# Designing a minibinder against DNA-directed RNA polymerase subunit H from the TACK group

Target sequence: MNVEESLMVPKHEIVSEEEKAELIRRYGPLDLFPKILASDPMVERLGAKPGDLIRIYRDEGIYYRYVVGERRYQG

Starting binder: GLSFSDALKIVLERAEKADDSTVVDNPVDYAEDFMFAAIMENEKYSKSERRKIYRELKSFFKKKRKEFEKLLKKAGGKNPLKALRLFLRKNQ

This is the structural model for those sequences.
């Protein structure tokens, strides 16, 4: 990955466990959140793991995605 | 309460006010994030109502994914808000 490609994507960061709990309380269980795969290059770059919540800074606001390892109906 | 048609209207109204010049690498992901925020931040409805209707909206968007992707191609391939406006207008 080159620097220009990194600068073109929105900032991503791992949500703290305290804030994650607050977002769950506010919006609902993690399974309701839009998802991102643990294999996604940004997730790997952040060191995020399945179960983490990622904050994404975009021009119009802040968005959240739930990191998952694979899509299975049982888990 | 918050009906499915209300949810489509809420997302569309928010999308019409947003800057539609946005170009992103993953427009489907952007659209999903946008819809989640639009519904969950609408605090005049209860948390239970918002969660229930967002599940319905998410399922609908997944079912209609090919329609959205066609509109995205017509919008130049990387403009999710323009595509989302067209999609929501067609599905009112």
């Amino acid at each position: 990955m080159n620097v220009e490609e990194s600068l073109m994507v929105p900032k991503h960061e791992i949500v703290s466990e305290e804030e994650k709990a607050e977002l769950i309380r506010r919006y609902g269980p993690l399974d309701l959140f839009p998802k991102i795969l643990a294999s996604d290059p940004m997730v790997e770059r952040l060191g995020a793991k399945p179960g983490d919540l990622i904050r994404i800074y975009r021009d119009e606001g802040i968005y959240y995605r739930y990191v998952v390892g694979e899509r299975r109906y049982q888990g | 309460g918050l009906s499915f048609s209300d949810a489509l209207k809420i997302v569309l109204e928010r999308a019409e006010k947003a800057d539609d010049s946005t170009v992103v690498d993953n427009p489907v992901d952007y659209a999903e994030d946008f819809m989640f925020a639009a519904i969950m931040e609408n605090e005049k409805y209860s948390k239970s109502e918002r969660r229930k209707i967002y599940r319905e909206l998410k399922s609908f968007f997944k079912k209609k994914r090919k329609e959205f992707e066609k509109l995205l191609k017509k919008a130049g391939g990387k403009n999710p808000l323009k595509a989302l406006r067209l999609f929501l207008r067609k599905n009112q």

Every structure and binding effect described here is predicted by computation, not measured.

## Mutant 1

How does Tyr30→Trp/Lys62→Leu compare with the starting binder?

Result: It comes out ahead in the prediction and becomes the baseline. In helix 2, Trp30 keeps tyrosine's contact with target Arg58 and Glu60, including the hydrogen bond to Glu60. Position 62, in helix 3, has no lasting target contact as either residue. The contacts do not explain the gain, and neither mutation can be credited alone.

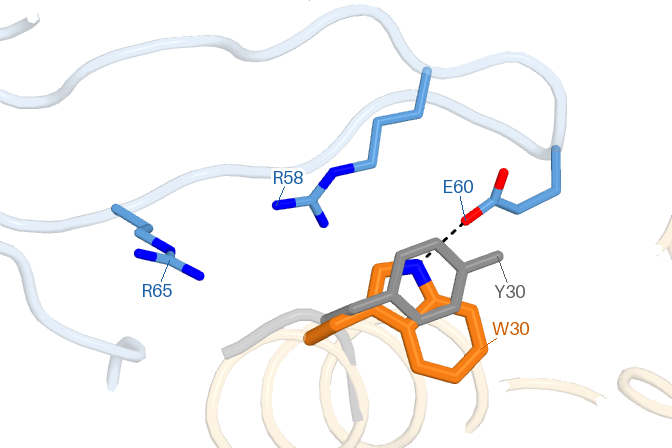
Tyr30→Trp beside target Arg58, Glu60 and Arg65, with the old side chain gray, the new one orange and target residues blue. Each close-up shows one of several predicted models, with close polar atoms joined by dashes; the discussion ignores those that don't recur across predictions.

## Mutant 2

What does Phe34→Lys/Met40→Trp do in helix 2?

Result: The calculation strongly disfavors it, so the baseline stays. Phe34 lies against target Glu60 and Met40 against Tyr27 and Leu32, but the mutant cannot be placed reliably. A rigid indole may not fit where flexible methionine does, though the new charge could also be responsible.

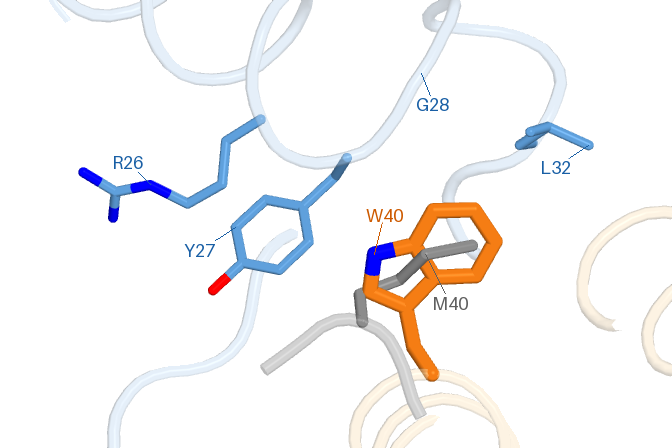
Met40→Trp with target Arg26, Tyr27, Gly28 and Leu32.

## Mutant 3

What happens with Asp33→Tyr, also in helix 2?

Result: Predicted affinity is far lower, and the mutation is dropped. Asp33 rests against target Tyr63 and Arg65 and forms a salt bridge with that arginine. With tyrosine, no dependable binding mode emerges, suggesting that this site needs the negative charge, the small size or both.

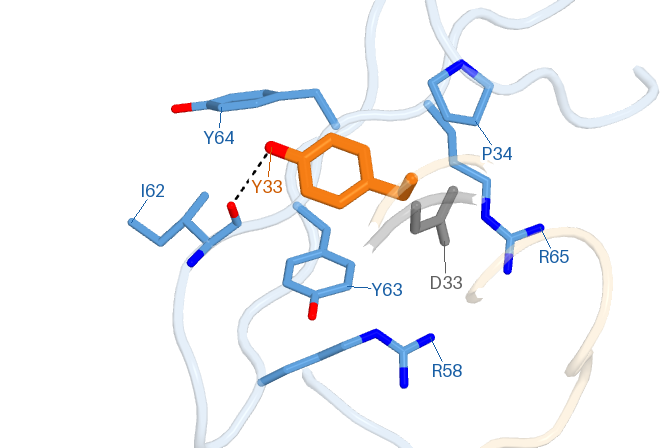
Asp33→Tyr near target Arg58, Tyr63 and Arg65.

## Mutant 4

How does Phe34→Met/Phe36→Trp/Tyr54→Phe fare?

Result: It falls behind in the prediction and is set aside. Met34 only grazes target Glu60 and Tyr63. Trp36 keeps phenylalanine's contacts with target Tyr27, Phe33 and Pro34, but trades packing against Leu32 for a hydrogen bond to its backbone. Phe54, in helix 3, still meets Leu32.

Elsewhere, the binder's Val23 backbone gains a hydrogen bond to target Arg58, while binder Arg51 loses one to the Tyr27 backbone. Looser packing may outweigh the new bonds.

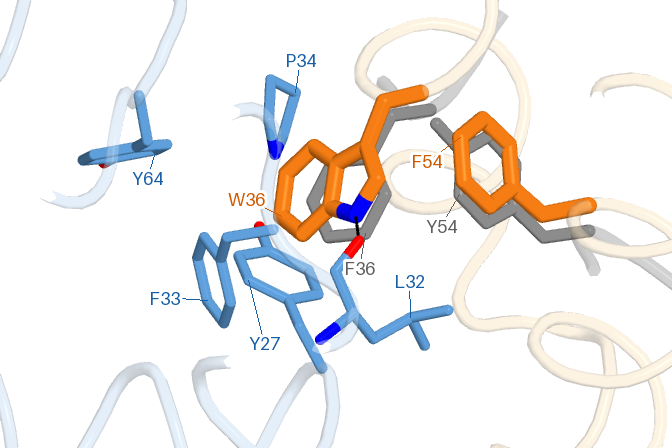
Phe36→Trp/Tyr54→Phe around target Tyr27, Leu32, Phe33 and Pro34.

## Mutant 5

What is the effect of Thr22→Val/Glu32→Tyr/Phe34→Leu?

Result: The calculation strongly favors it, making it the new baseline. Loop residue 22 gives up a hydrogen bond to target Glu60 and settles against Pro10 and Arg58. Leu34 lies against target Tyr63, whereas phenylalanine met Glu60. Position 32 only brushes target Pro34, before and after.

The binder also shifts. Its Arg14 now contacts target Tyr63 and hydrogen-bonds to that residue and the Ile62 backbone, while its Trp30 and Arg51 lose their bonds to Glu60 and the Tyr27 backbone. Better-matched nonpolar surfaces plausibly help, but the credit is shared.

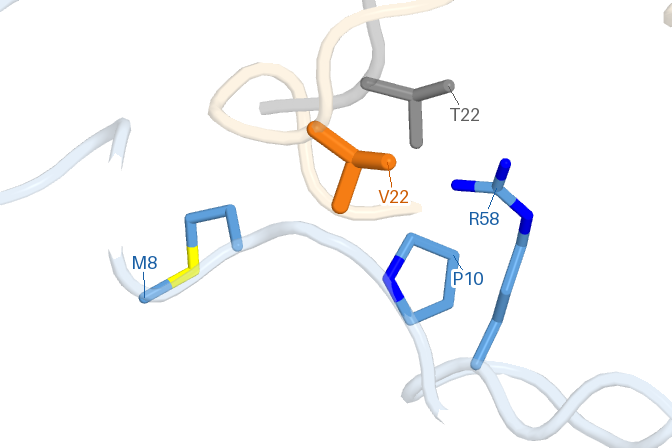
Thr22→Val with target Met8, Pro10 and Arg58, the old binder laid onto the new pose.

## Mutant 6

How does Trp30→Tyr, which restores the starting residue, compare?

Result: Predicted affinity is higher, and this becomes the baseline. Both rings lie against target Arg58 and Tyr63, but tyrosine adds a hydrogen bond to Glu60. In the shifted pose, its hydroxyl seems to reach a carboxylate that the indole no longer does.

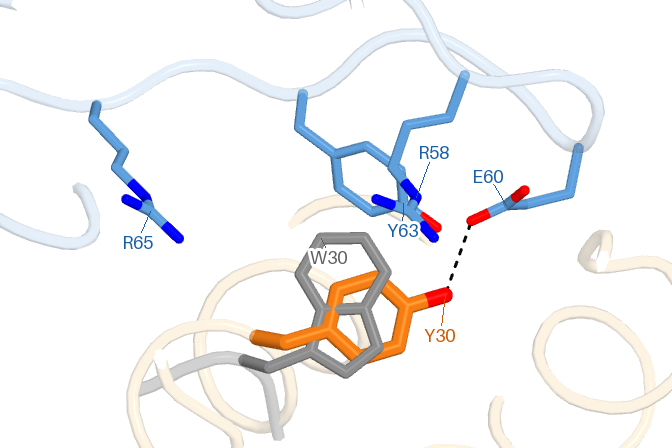
Trp30→Tyr among target Arg58, Glu60, Tyr63 and Arg65.

## Mutant 7

What follows from Asp29→Trp/Lys47→Glu/Leu62→Glu?

Result: The calculation disfavors it, and the baseline stands. Asp29, in helix 2, only skims target Arg65, whereas tryptophan lies against Arg65 and Tyr73 and hydrogen-bonds to the latter. In helix 3, Glu47 loses lysine's hydrogen bond to the target Arg25 backbone and most of its contact with Arg26. Position 62 remains away from the interface.

The binder's Val23 also loses its backbone bond to target Met8. Together, these losses may outweigh the tryptophan's contacts.

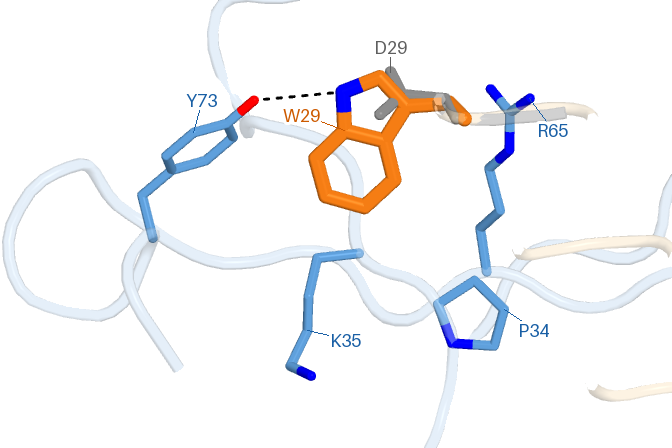
Asp29→Trp near target Pro34, Lys35, Arg65 and Tyr73.

## Mutant 8

What does Tyr54→Phe do on its own?

Result: It comes out far behind in the prediction and is not kept. Either ring meets target Leu32, so local contacts do not explain the drop. Farther away, binder Arg14 loses its contact with target Glu60 and its bond to the Ile62 backbone, although binder Asp33 gains a salt bridge with Arg58. Removing the hydroxyl may alter how the binder sits.

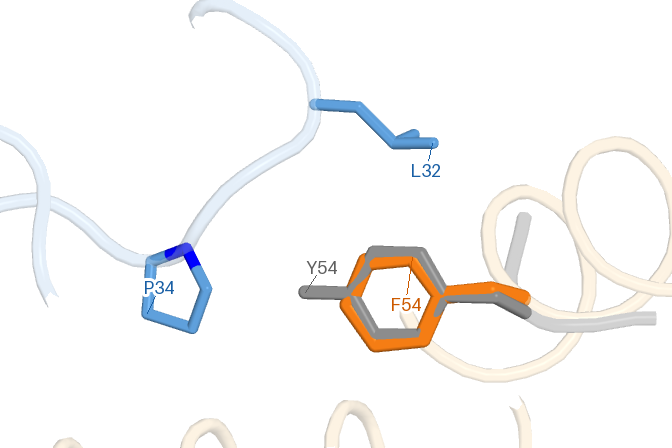
Tyr54→Phe beside target Leu32 and Pro34.

## Mutant 9

How does Leu34→Gly/Lys47→Glu perform?

Result: Predicted affinity is much lower, leaving the baseline in place. Glycine keeps little of leucine's contact with target Tyr63, and binder Ala37 loses that ring too. Glycine may also weaken helix 2. Glu47 again forfeits the bond to the target Arg25 backbone, as expected when a carboxylate replaces a hydrogen-bond donor. Either mutation could drive the loss.

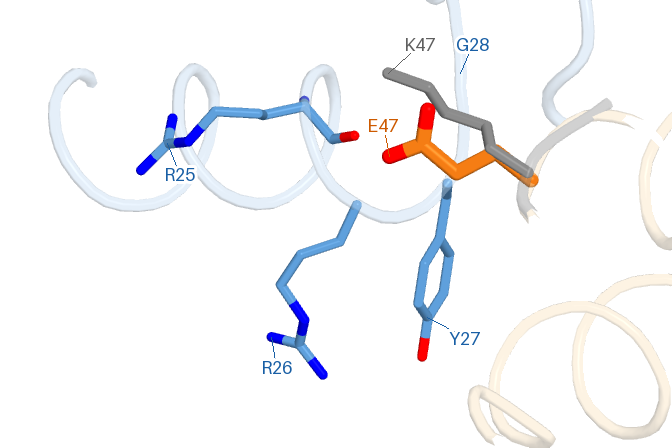
Lys47→Glu with target Arg25, Arg26, Tyr27 and Gly28.

## Mutant 10

What about Met40→Lys/Tyr54→Ser/Arg65→Phe?

Result: The calculation strongly disfavors this mutant, which is discarded. In the baseline, Met40 meets target Tyr27, Tyr54 meets Leu32, and the binder's Arg65, in helix 3, just reaches Gly75. The mutant's placement is uncertain. Adding a charge and removing a ring probably both suit the nonpolar Tyr27 and Leu32 surface poorly.

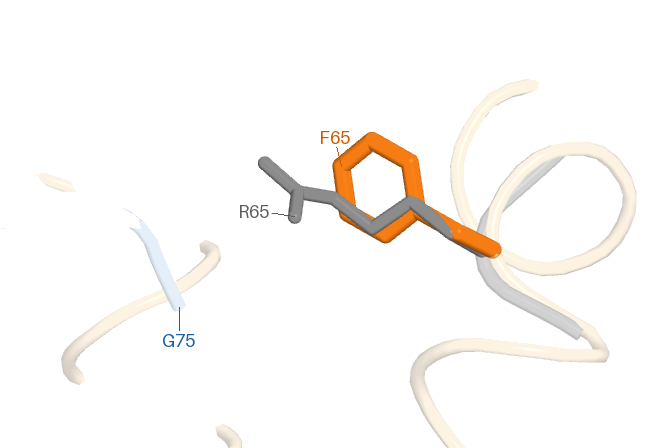
Binder Arg65→Phe near target Gly75, the mutant laid onto the baseline pose.

## Mutant 11

How does the binder respond to Val22→Ile/Phe36→Tyr/Ala37→Asp?

Result: It trails far behind in the prediction, so nothing carries forward. Val22 touches target Met8 and Pro10, Phe36 nestles among Tyr27, Leu32, Phe33 and Pro34, and Ala37 faces Tyr63. The mutant has no reliable docked position. Burying a hydroxyl or carboxylate could be costly, and isoleucine may crowd its site.

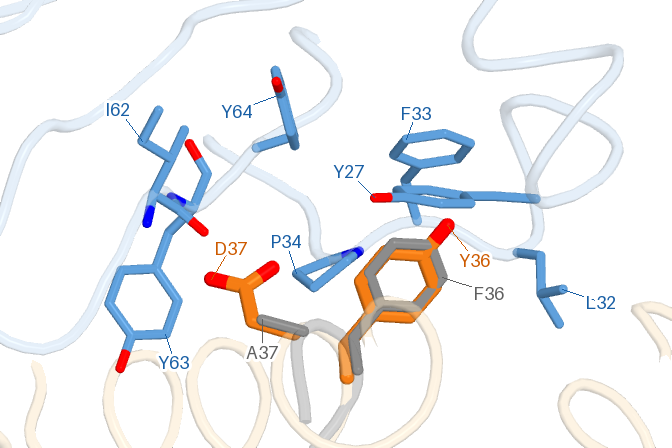
Phe36→Tyr/Ala37→Asp near target Tyr27, Leu32, Phe33, Pro34 and Tyr63, the mutant laid onto the baseline pose.

## Mutant 12

What does Arg14→Ala/Tyr32→Gln change?

Result: Predicted affinity is lower, and the baseline is retained. From helix 1, Arg14 contacts target Glu60 and Tyr63 and hydrogen-bonds to Tyr63 and the Ile62 backbone. Alanine does none of this. Position 32 stays marginal, with glutamine grazing target Pro34 and Gly75. The binder's Val23 also loses its backbone bonds to target Met8 and Arg58. Losing arginine is the likelier cause, though it is not tested alone.

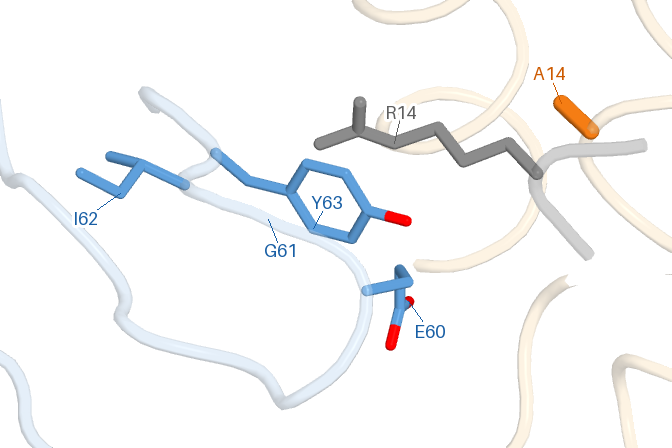
Arg14→Ala beside target Glu60, Gly61, Ile62 and Tyr63.

## Mutant 13

Where does Ala18→Leu/Val23→Thr/Lys47→Ile land?

Result: It is about level in the prediction, and the baseline stays. Loop residue 18 touches target Glu60 either way. Val23 contacts target Leu7, Met8 and Val9, with backbone bonds to Met8 and Arg58, while threonine keeps only the Met8 packing. Ile47 exchanges lysine's hold on target Arg25 and Arg26 for nonpolar contact with Tyr27.

Binder Arg14 loses its hydrogen bonds, but binder Asp29 gains a salt bridge with target Arg65, and binder Lys58 bonds to the Asp31 backbone. Gains and losses may cancel.

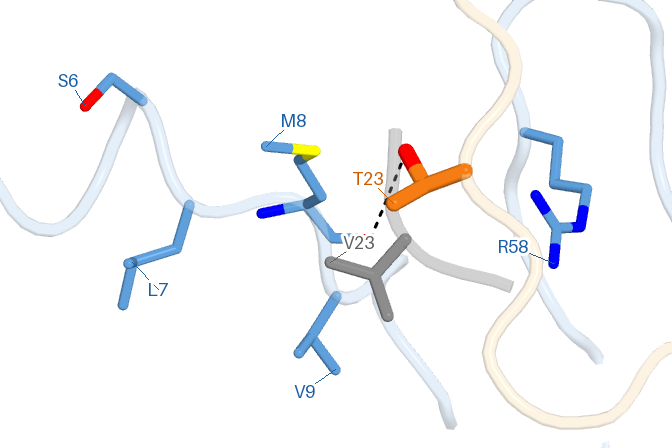
Val23→Thr with target Leu7, Met8, Val9 and Arg58.

## Mutant 14

What comes of the loop mutation Ser21→Arg?

Result: Predicted affinity is essentially unchanged, and it is not adopted. Serine lightly touches target Ser6, Leu7 and Met8, while Arg21 forms a backbone-to-backbone hydrogen bond with Met8. That bond does not use the side chain, so arginine's charge may add little.

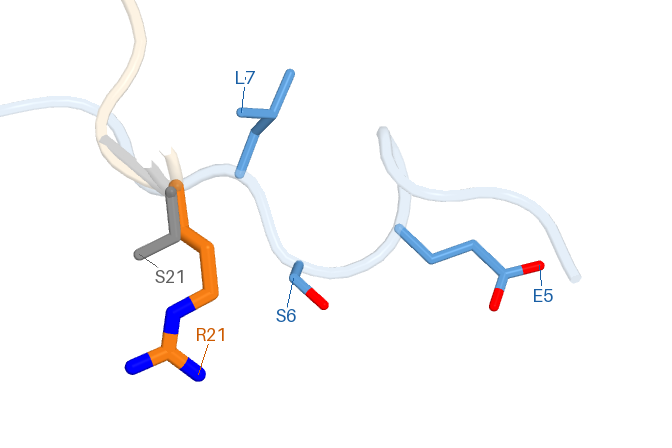
Ser21→Arg near target Glu5, Ser6 and Leu7.

## Mutant 15

How does Asp25→Lys/Glu41→Tyr compare?

Result: The calculation strongly disfavors it, so the baseline holds. Loop residue Asp25 forms a salt bridge with target Arg65, despite lying near the like-charged Asp40. Glu41, in helix 2, only skims target Tyr27 and Ile62. No trustworthy complex emerges for the mutant. Lysine could turn attraction to Arg65 into repulsion, though tyrosine's bulk may contribute.

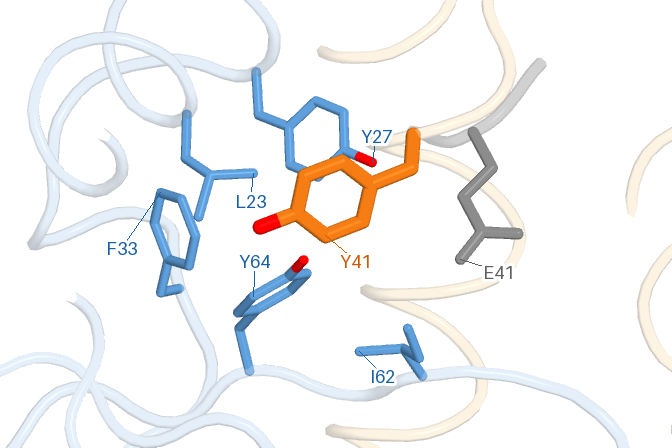
Glu41→Tyr near target Tyr27, Phe33 and Ile62, the mutant laid onto the baseline pose.

## Mutant 16

What is the outcome of Ser21→Pro/Leu34→Lys/Phe36→Glu?

Result: It finishes far behind in the prediction and is dropped. Its binding mode is unresolved. Charges replace Leu34, which meets target Tyr63, and Phe36, which covers Tyr27, Leu32, Phe33 and Pro34. Both are probably poor matches for these surfaces, and proline may distort the loop near target Met8.

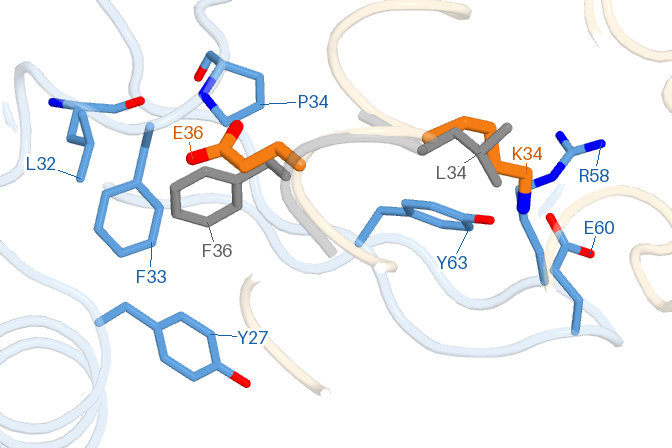
Phe36→Glu/Leu34→Lys near target Tyr27, Leu32, Phe33, Pro34 and Tyr63, the mutant laid onto the baseline pose.

## What the predictions favor

The best design is mutant 6, which carries Thr22→Val/Glu32→Tyr/Phe34→Leu/Lys62→Leu. It comes out far ahead of the start in the prediction, with a confidently modelled interface.

Final binder: GLSFSDALKIVLERAEKADDSVVVDNPVDYAYDLMFAAIMENEKYSKSERRKIYRELKSFFLKKRKEFEKLLKKAGGKNPLKALRLFLRKNQ

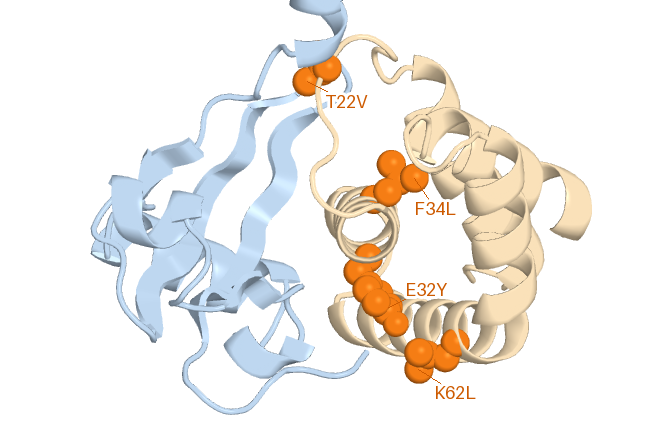
The final complex, with the target pale blue, the binder pale orange and side chains that differ from the start as orange spheres.

The predictions favor nonpolar cover for the target's Tyr27, Leu32, Phe33 and Pro34, supplied by binder Phe36, Met40 and Tyr54. Binder Leu34 and Ala37 suit target Tyr63, and the loop's Val22 and Val23 suit the stretch from Leu7 to Pro10. Most of these preferences are inferred from combined mutations.

Among polar contacts, they favor a small acidic residue at binder position 33, and probably 25, facing target Arg65. Tyrosine at 30 reaches target Glu60, and arginine at 14 bonds to Ile62 and Tyr63. At 47, lysine bonds to the target Arg25 backbone, and isoleucine appears tolerable.

The calculations argue against removing the Tyr54 hydroxyl or putting tyrosine at 33. Less directly, they warn against charges at binder positions 34, 36, 37 and 40, glycine at 34, tryptophan at 36 or 40, lysine at 25 and glutamate at 47.